Client: My target is an addiction module antitoxin from Campylobacterales: MLDIYYENSFKADYKKLVKQGFDIDLLSTAIEYLINKIELPKKYKNHSLTGSFKGYFDCHLKPDCVLIYKIENNTLYLVRIGSHSNLFKSYK

The starting nanobody is: EVQLVESGGGLVQAGGSLRLSCAASGFTSNIQVTDWYRQAPGKQRVVVASIANFGLIRYSNSVKGRFTISRDNAKNTVYLQMNSLKPEDTAVYYCAAQARLSNGNIQTYWGQGTQVTVSS

The two are predicted to dock like this:
């Protein structure tokens, strides 16, 4: 079983989602799979990220809500949660 | 330093209820997450409920809908209300707290555990 760590960015994202009425059970279910080292079902579209984001994963809690996480040193780090557009906004 | 003391375990009939308490003392303001774990005979210790200081509550699938975790900040105490108990809930229950140290590292503190036995 993995240890779990909530990054400050995740905590901030989480608070916004709760105000919007997000179904916390979606997040809790995904965490249960991940901390027990059980492969996420295909509906989550879990995939590893590449390049400068190597080591991170993206999974879909629902079509418009993704969880960004990484696993390192027997610890599940929860990094971001929210809509794909909001999490991956690019400003040059 | 954080110290944790569990209480409320015991013997109960299937279908019954128990309320576990985890009283924290010491430098409790740095606690980020408090978990309830359980360890059945011959099994690995697993988390059954978790409460974070920012409000996230999680349950394992095996206890969801039957167990409720809560926190009383004035008493520095985390509770586990266990309803509709089943023989498979029989285990030693541990509370664990993750606290952020001044160097930024996370230290986990454990209670000594409290036995819960559910007879059929």
């Amino acid at each position: 079983m993995l240890d779990i760590y909530y990054e400050n960015s995740f905590k901030a994202d989480y608070k916004k989602l709760v105000k919007q009425g997000f179904d916390i059970d979606l997040l809790s279910t995904a965490i249960e799979y991940l901390i027990n080292k059980i492969e996420l079902p295909k509906k989550y579209k879990n995939h590893s990220l590449t390049g400068s984001f190597k080591g991170y994963f993206d999974c879909h809690l629902k079509p418009d809500c993704v969880l960004i996480y990484k696993i390192e040193n027997n610890t599940l780090y929860l990094v971001r949660i929210g809509s794909h557009s909001n999490l991956f906004k690019s400003y040059k | 330093e954080v110290q944790l003391v569990e209480s409320g375990g015991g013997l109960v009939q299937a279908g019954g209820s128990l309320r576990l308490s985890c009283a924290a003392s010491g430098f409790t303001s740095n606690i980020q997450v408090t978990d309830w774990y359980r360890q059945a005979p011959g099994k690995q210790r697993v988390v059954v409920a978790s409460i974070a200081n920012f409000g996230l509550i999680r349950y394992s699938n095996s206890v969801k809908g039957r167990f409720t975790i809560s926190r009383d900040n004035a008493k520095n105490t985390v509770y586990l209300q266990m309803n509709s108990l089943k023989p498979e809930d029989t285990a030693v229950y541990y509370c664990a707290a993750q606290a952020r140290l001044s160097n930024g590292n996370i230290q986990t503190y454990w209670g000594q555990g409290t036995q819960v036995t559910v007879s059929s």

How does it sit?

Consultant: Every structure and outcome here is a model's prediction, with no assay behind it. Numbering each chain sequentially, the binder's CDR2 lays Phe54 and Leu56 against a patch around target Tyr6 and Tyr14. CDR1 reaches target Tyr6 and Lys11, CDR3 covers Tyr5, and the framework meets Met1 and Asp25.

Client: Binder Phe54 touches target Tyr6, Phe10, Lys11 and Tyr14; Leu56 touches target Tyr6, Tyr14 and Leu27. What's the verdict on F54H+L56Y?

Consultant: Unfavourable, with much weaker predicted binding. No reliable pose emerges. Both replacements add polarity against a greasy patch, but neither can be blamed alone.

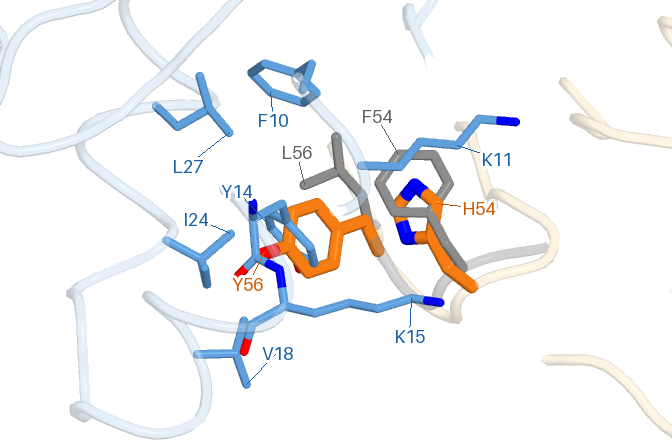
F54H+L56Y on the earlier pose, with old side chains gray, new ones orange, and target residues, including Phe10 and Tyr14, blue. In every panel, a dashed line is a polar contact in that particular model; a bond that most other predictions lack is treated as absent in the text.

Client: L56W+Y59F changes that leucine and binder Tyr59, which grazes target Glu32. Tighter, looser or the same?

Consultant: About the same, as modelled. The binder docks differently, with Trp56 against target Phe53, Tyr56, Ile68 and Val79, and Phe59 making no lasting contact. The starting design remains the incumbent.

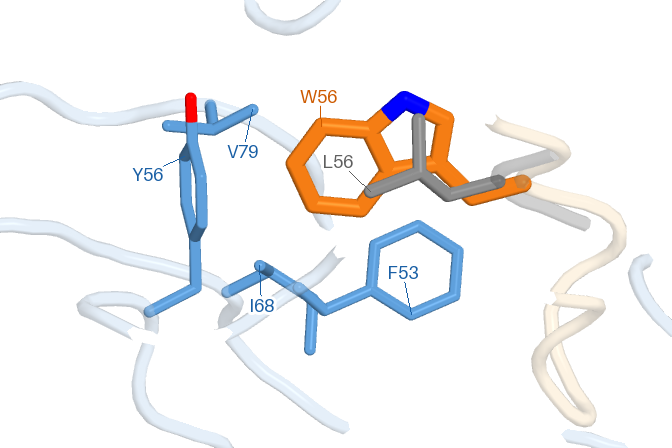
L56W in the new pose, old binder overlaid, near target Phe53 and Tyr56.

Client: Does F54V, removing the ring beside target Phe10 and Tyr14, impair binding?

Consultant: No; predicted binding is left roughly intact, and the incumbent stays. However, Val54 now meets target Ile68 and Leu87, its backbone hydrogen-bonding to Arg80 and Ser90. That different pose cannot show that valine suits the original site.

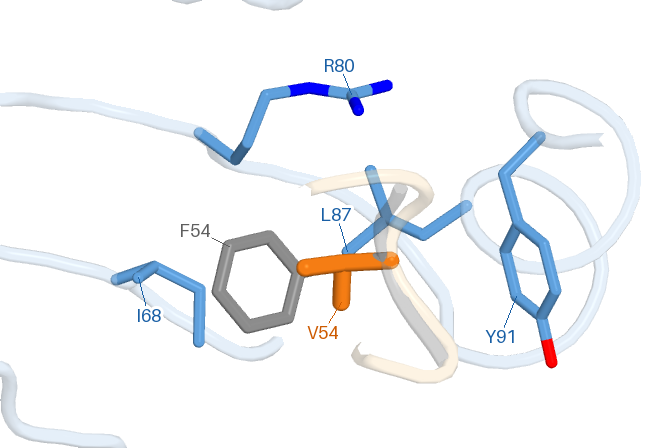
F54V in the new pose, old binder overlaid, near target Ile68 and Leu87.

Client: Label F54V+L56R, changing two contacts with target Tyr14, as gain, loss or neutral.

Consultant: A large predicted loss, without a convincing pose. Since valine alone is tolerated, the added arginine looks responsible, perhaps because its charge is hard to bury.

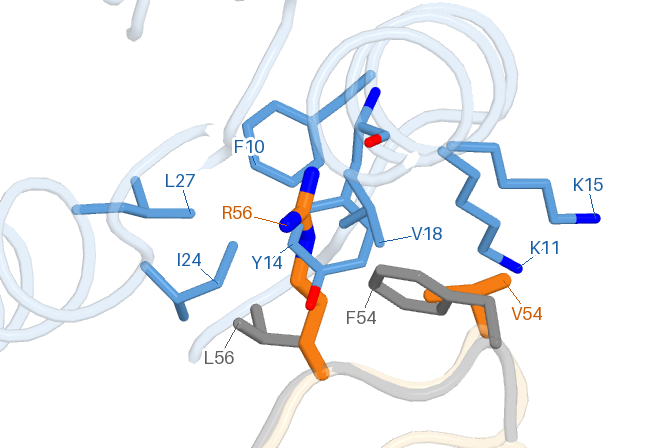
F54V+L56R on the earlier pose, near target Tyr14 and Leu27.

Client: Binder Ile57 brushes target Ile24 and Ser28, while CDR3's Asn105 has no regular partner. Your verdict on I57T+N105R?

Consultant: Neutral. Expected binding is essentially unchanged, so neither is kept. Thr57 only skims target Ser28 and Arg105 stays unengaged, suggesting both are peripheral.

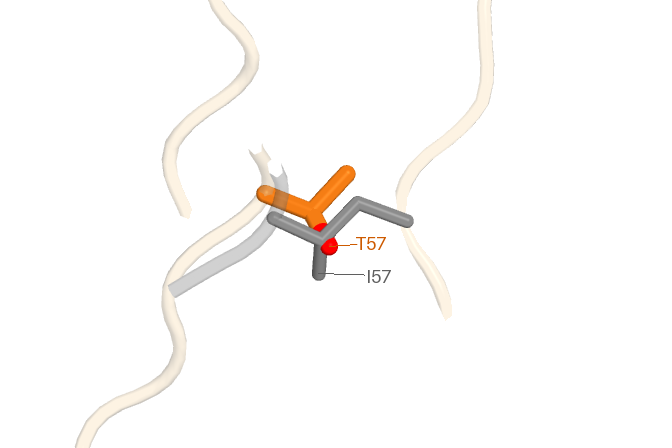
I57T, with no target residue close enough to draw.

Client: Binder Arg100 lies against and hydrogen-bonds to target Tyr5, near the similarly charged Lys11. Is L56V+R100T, also shortening the leucine on target Leu27, tighter, looser or the same?

Consultant: Much looser, by prediction. No dependable pose remains, possibly because two contact points shrink together.

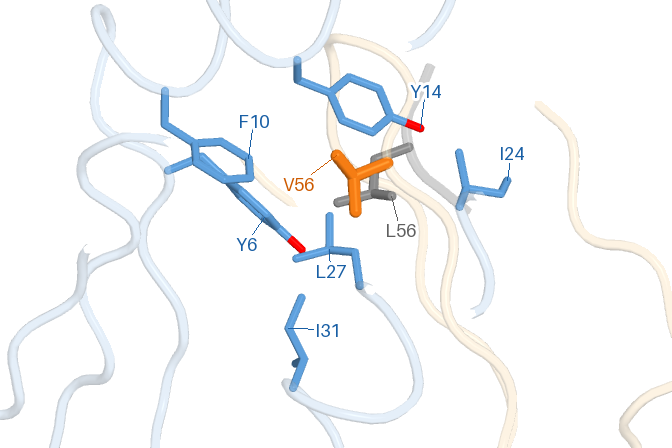
L56V near target Tyr6, Tyr14 and Leu27.

Client: Binder Val33 rests on target Tyr6, and Asn53 just reaches target Lys11. Does V33I+N53D impair binding?

Consultant: No, it greatly improves predicted binding and becomes the incumbent. Ile33 keeps the Tyr6 contact, while Asp53 forms a salt bridge with Lys11. Charge pairing and fuller packing may both help; their contributions aren't separated.

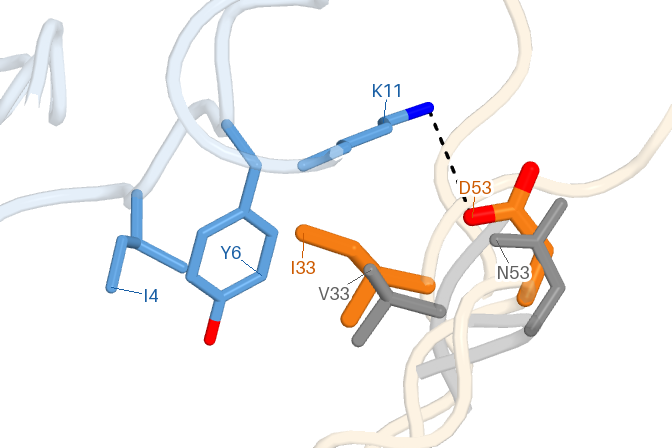
V33I+N53D near target Ile4, Tyr6 and Lys11.

Client: Binder Arg58 now hydrogen-bonds to target Tyr6, touches Ile31 and pairs with Glu32; binder Ile106 covers target Tyr5. Is R58T+I106T a gain, loss or neutral?

Consultant: A large computed loss. Thr58 touches only target Ser28, and Thr106 has no lasting partner. Threonine probably lacks arginine's reach and isoleucine's hydrophobic surface.

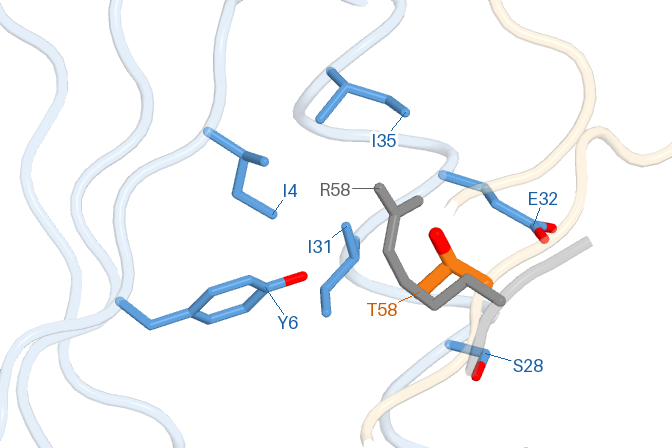
R58T near target Tyr6, Ser28, Ile31 and Glu32.

Client: Binder Asn30 has no stable contact, and Leu56 still meets target Tyr6, Tyr14 and Leu27. What's the verdict on N30S+L56Y?

Consultant: Favourable: predicted binding improves, and both mutations carry forward. Tyr56 keeps those contacts, adds target Ile24 and Ile31, and hydrogen-bonds to Ser28, although binder Arg58 loses its hydrogen bond to target Tyr6. Ser30 remains unengaged. The ring plausibly fills the site better, though its effect isn't isolated.

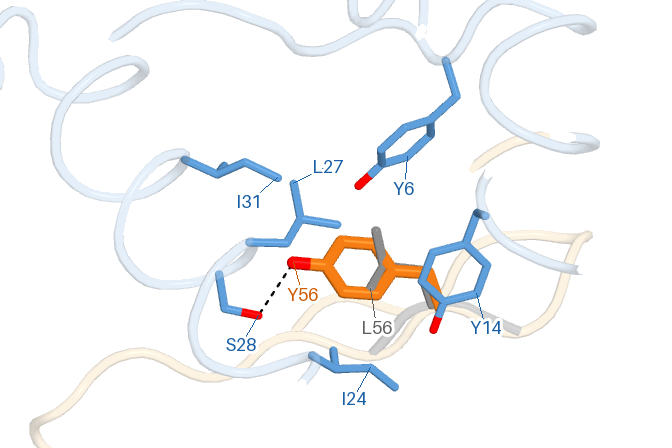
L56Y near target Tyr14, Ile24, Ser28 and Ile31.

Client: F54R+R100Y replaces the ring on target Phe10 and the arginine bonded to target Tyr5. Tighter, looser or the same?

Consultant: Far looser in the prediction, with no settled pose. Arginine may be unwelcome among the target's aromatics and beside Lys11, but either mutation could contribute.

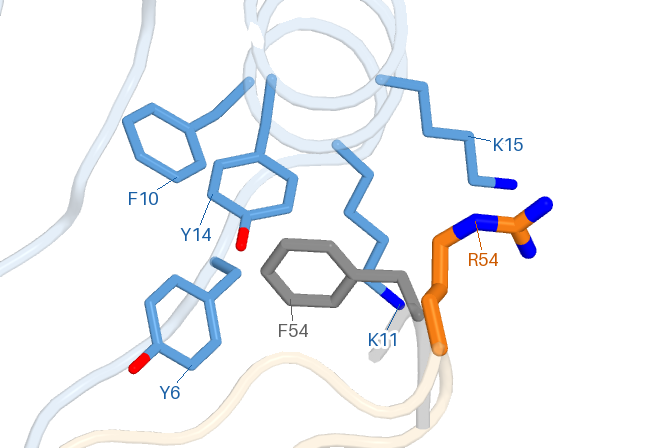
F54R on the earlier pose, near target Phe10, Lys11 and Tyr14.

Client: Does Y56R, replacing the tyrosine spanning target Tyr6 to Ser28, impair binding?

Consultant: Yes, modelled binding is severely impaired. The binder shifts, with Arg56 against target Phe53 and salt-bridged to Glu7. The original hydrophobic site probably accommodates charge poorly.

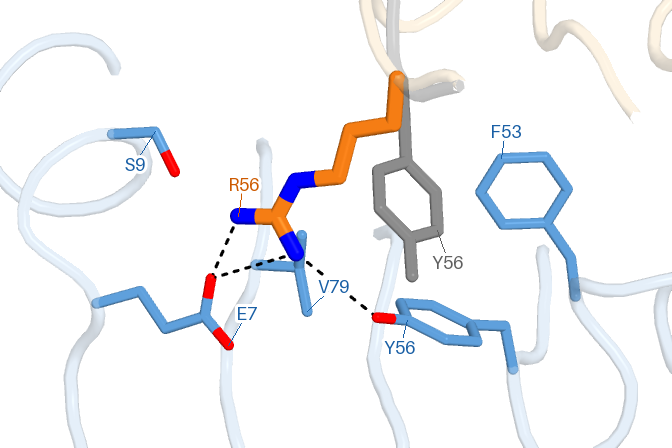
Y56R in the new pose, old binder overlaid, near target Glu7 and Phe53.

Client: How would you label Y56H+R100E, changing that same tyrosine and the arginine bonded to target Tyr5?

Consultant: A large predicted loss. Without a trustworthy pose, contacts can't distinguish the smaller ring's effect from the charge reversal's.

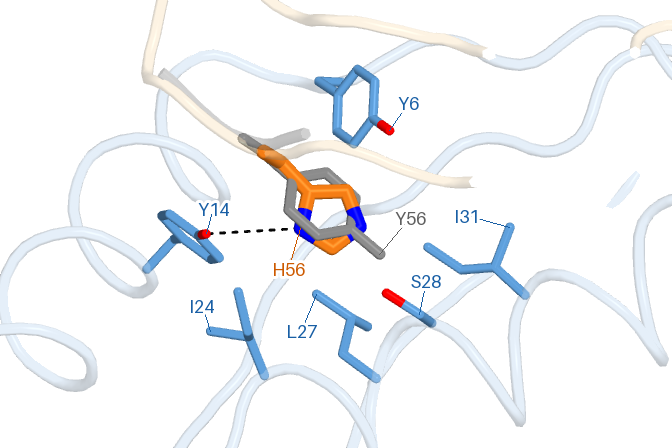
Y56H near target Tyr6, Leu27 and Ser28.

Client: And the verdict on F54S+Y56H, replacing both binder rings against target Tyr6 and Tyr14?

Consultant: Unfavourable, with far weaker binding expected. No clear pose forms, plausibly because so much hydrophobic surface disappears.

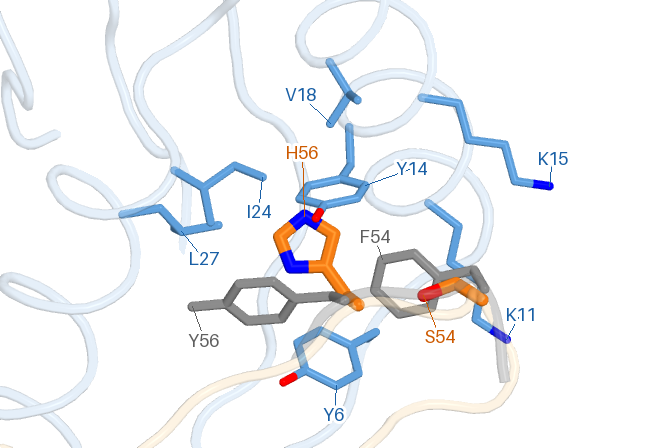
F54S+Y56H on the earlier pose, near target Tyr6 and Tyr14.

Client: Binder Gln32, initially hydrogen-bonded to target Lys11, now only grazes it. Is Q32N tighter, looser or the same?

Consultant: Tighter, as computed, making this candidate the incumbent. Asn32 has no persistent target partner, so the contacts don't explain the gain.

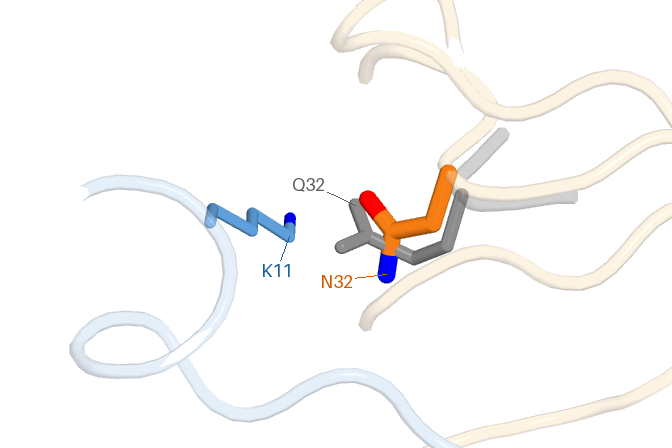
Q32N near target Lys11.

Client: Does Y56T, removing the ring against target Ile24, Leu27 and Ile31, impair binding?

Consultant: Yes, predicted binding suffers badly, and the pose is uncertain. Threonine is probably too short and polar to cover that patch.

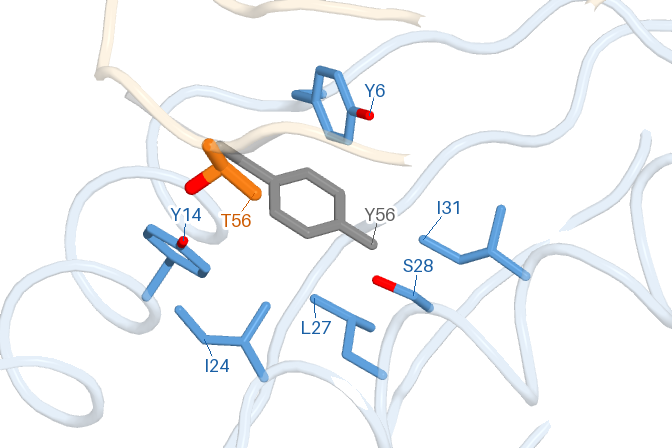
Y56T on the earlier pose, near target Ile24, Leu27 and Ile31.

Client: Label Y56H alone, replacing the same ring and its hydroxyl bonded to target Ser28.

Consultant: Loss, and a large one in the model. His56 still touches target Tyr6, Tyr14 and Leu27 and hydrogen-bonds to Tyr14, but loses Ile24, Ser28 and Ile31. Aromaticity apparently cannot substitute for reach and hydrophobicity.

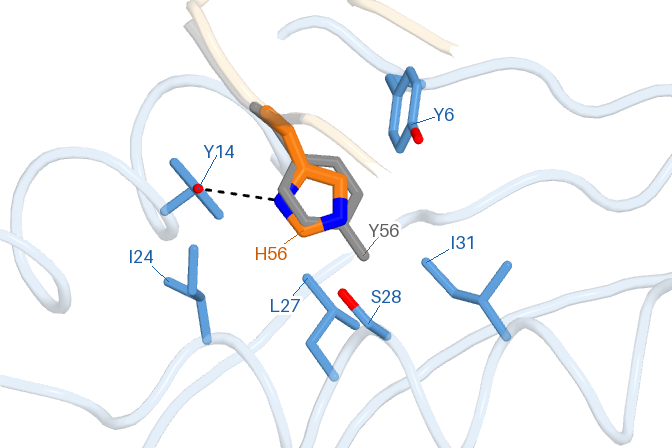
Y56H near target Tyr6, Tyr14 and Leu27.

Client: What's the verdict on F54Q, at the ring touching target Tyr6, Phe10, Lys11 and Tyr14?

Consultant: Unfavourable: computed binding is much weaker. The binder relocates, with Gln54 against target Val66. A polar amide seems a poor match for the original aromatic cluster.

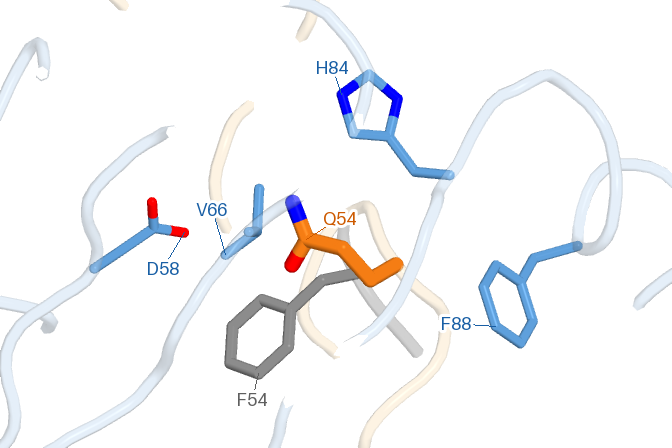
F54Q in the new pose, old binder overlaid, near target Val66 and His84.

Client: Binder Ala52 and Tyr56 both rest on target Tyr6. Is A52L+Y56T tighter, looser or the same?

Consultant: Much looser, by prediction. In a different pose, Leu52 meets target Leu49, Phe53 and Ile68, while Thr56 touches target Phe53 and hydrogen-bonds to Arg80. Y56T is damaging alone, so leucine's own effect is unclear.

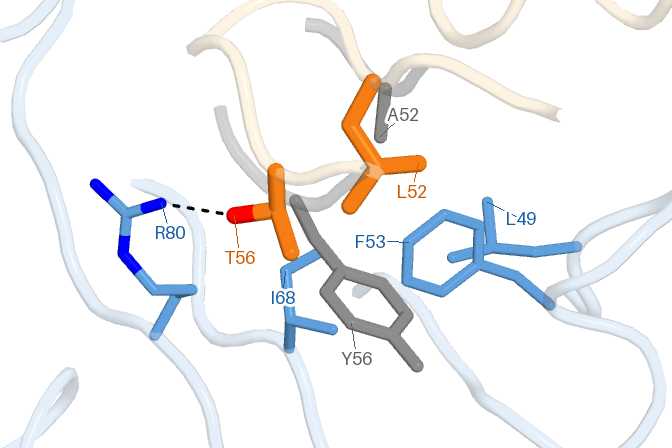
A52L+Y56T in the new pose, old binder overlaid, near target Phe53 and Arg80.

Client: Which candidate is best overall?

Consultant: N30S+Q32N+V33I+N53D+L56Y, with a confidently modelled interface and far better predicted binding than the start: EVQLVESGGGLVQAGGSLRLSCAASGFTSSINITDWYRQAPGKQRVVVASIADFGYIRYSNSVKGRFTISRDNAKNTVYLQMNSLKPEDTAVYYCAAQARLSNGNIQTYWGQGTQVTVSS

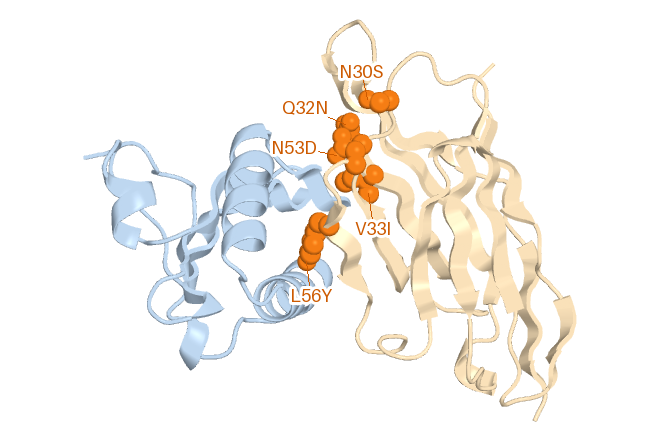
The final complex, target pale blue and binder pale orange, with mutated side chains as orange spheres.

Client: What does this target want from a binder?

Consultant: The predictions favour two large rings in CDR2: Phe54 against target Tyr6, Phe10, Lys11 and Tyr14, and Tyr56 extending across target Ile24, Leu27 and Ile31 to bond with Ser28. Beside them, they favour the combination of hydrophobic Ile33 on target Tyr6 and acidic Asp53 facing target Lys11. Binder Asn32 is preferred to glutamine, for unclear reasons.

They also support keeping long side chains at binder Arg58, on target Ile31, and at Arg100 and Ile106, on target Tyr5, although that evidence comes only from paired mutations. Avoid polar or charged replacements at binder position 54, and arginine, histidine or threonine at 56. Even hydrophobic replacements there need care, since similar predicted binding can conceal a different pose.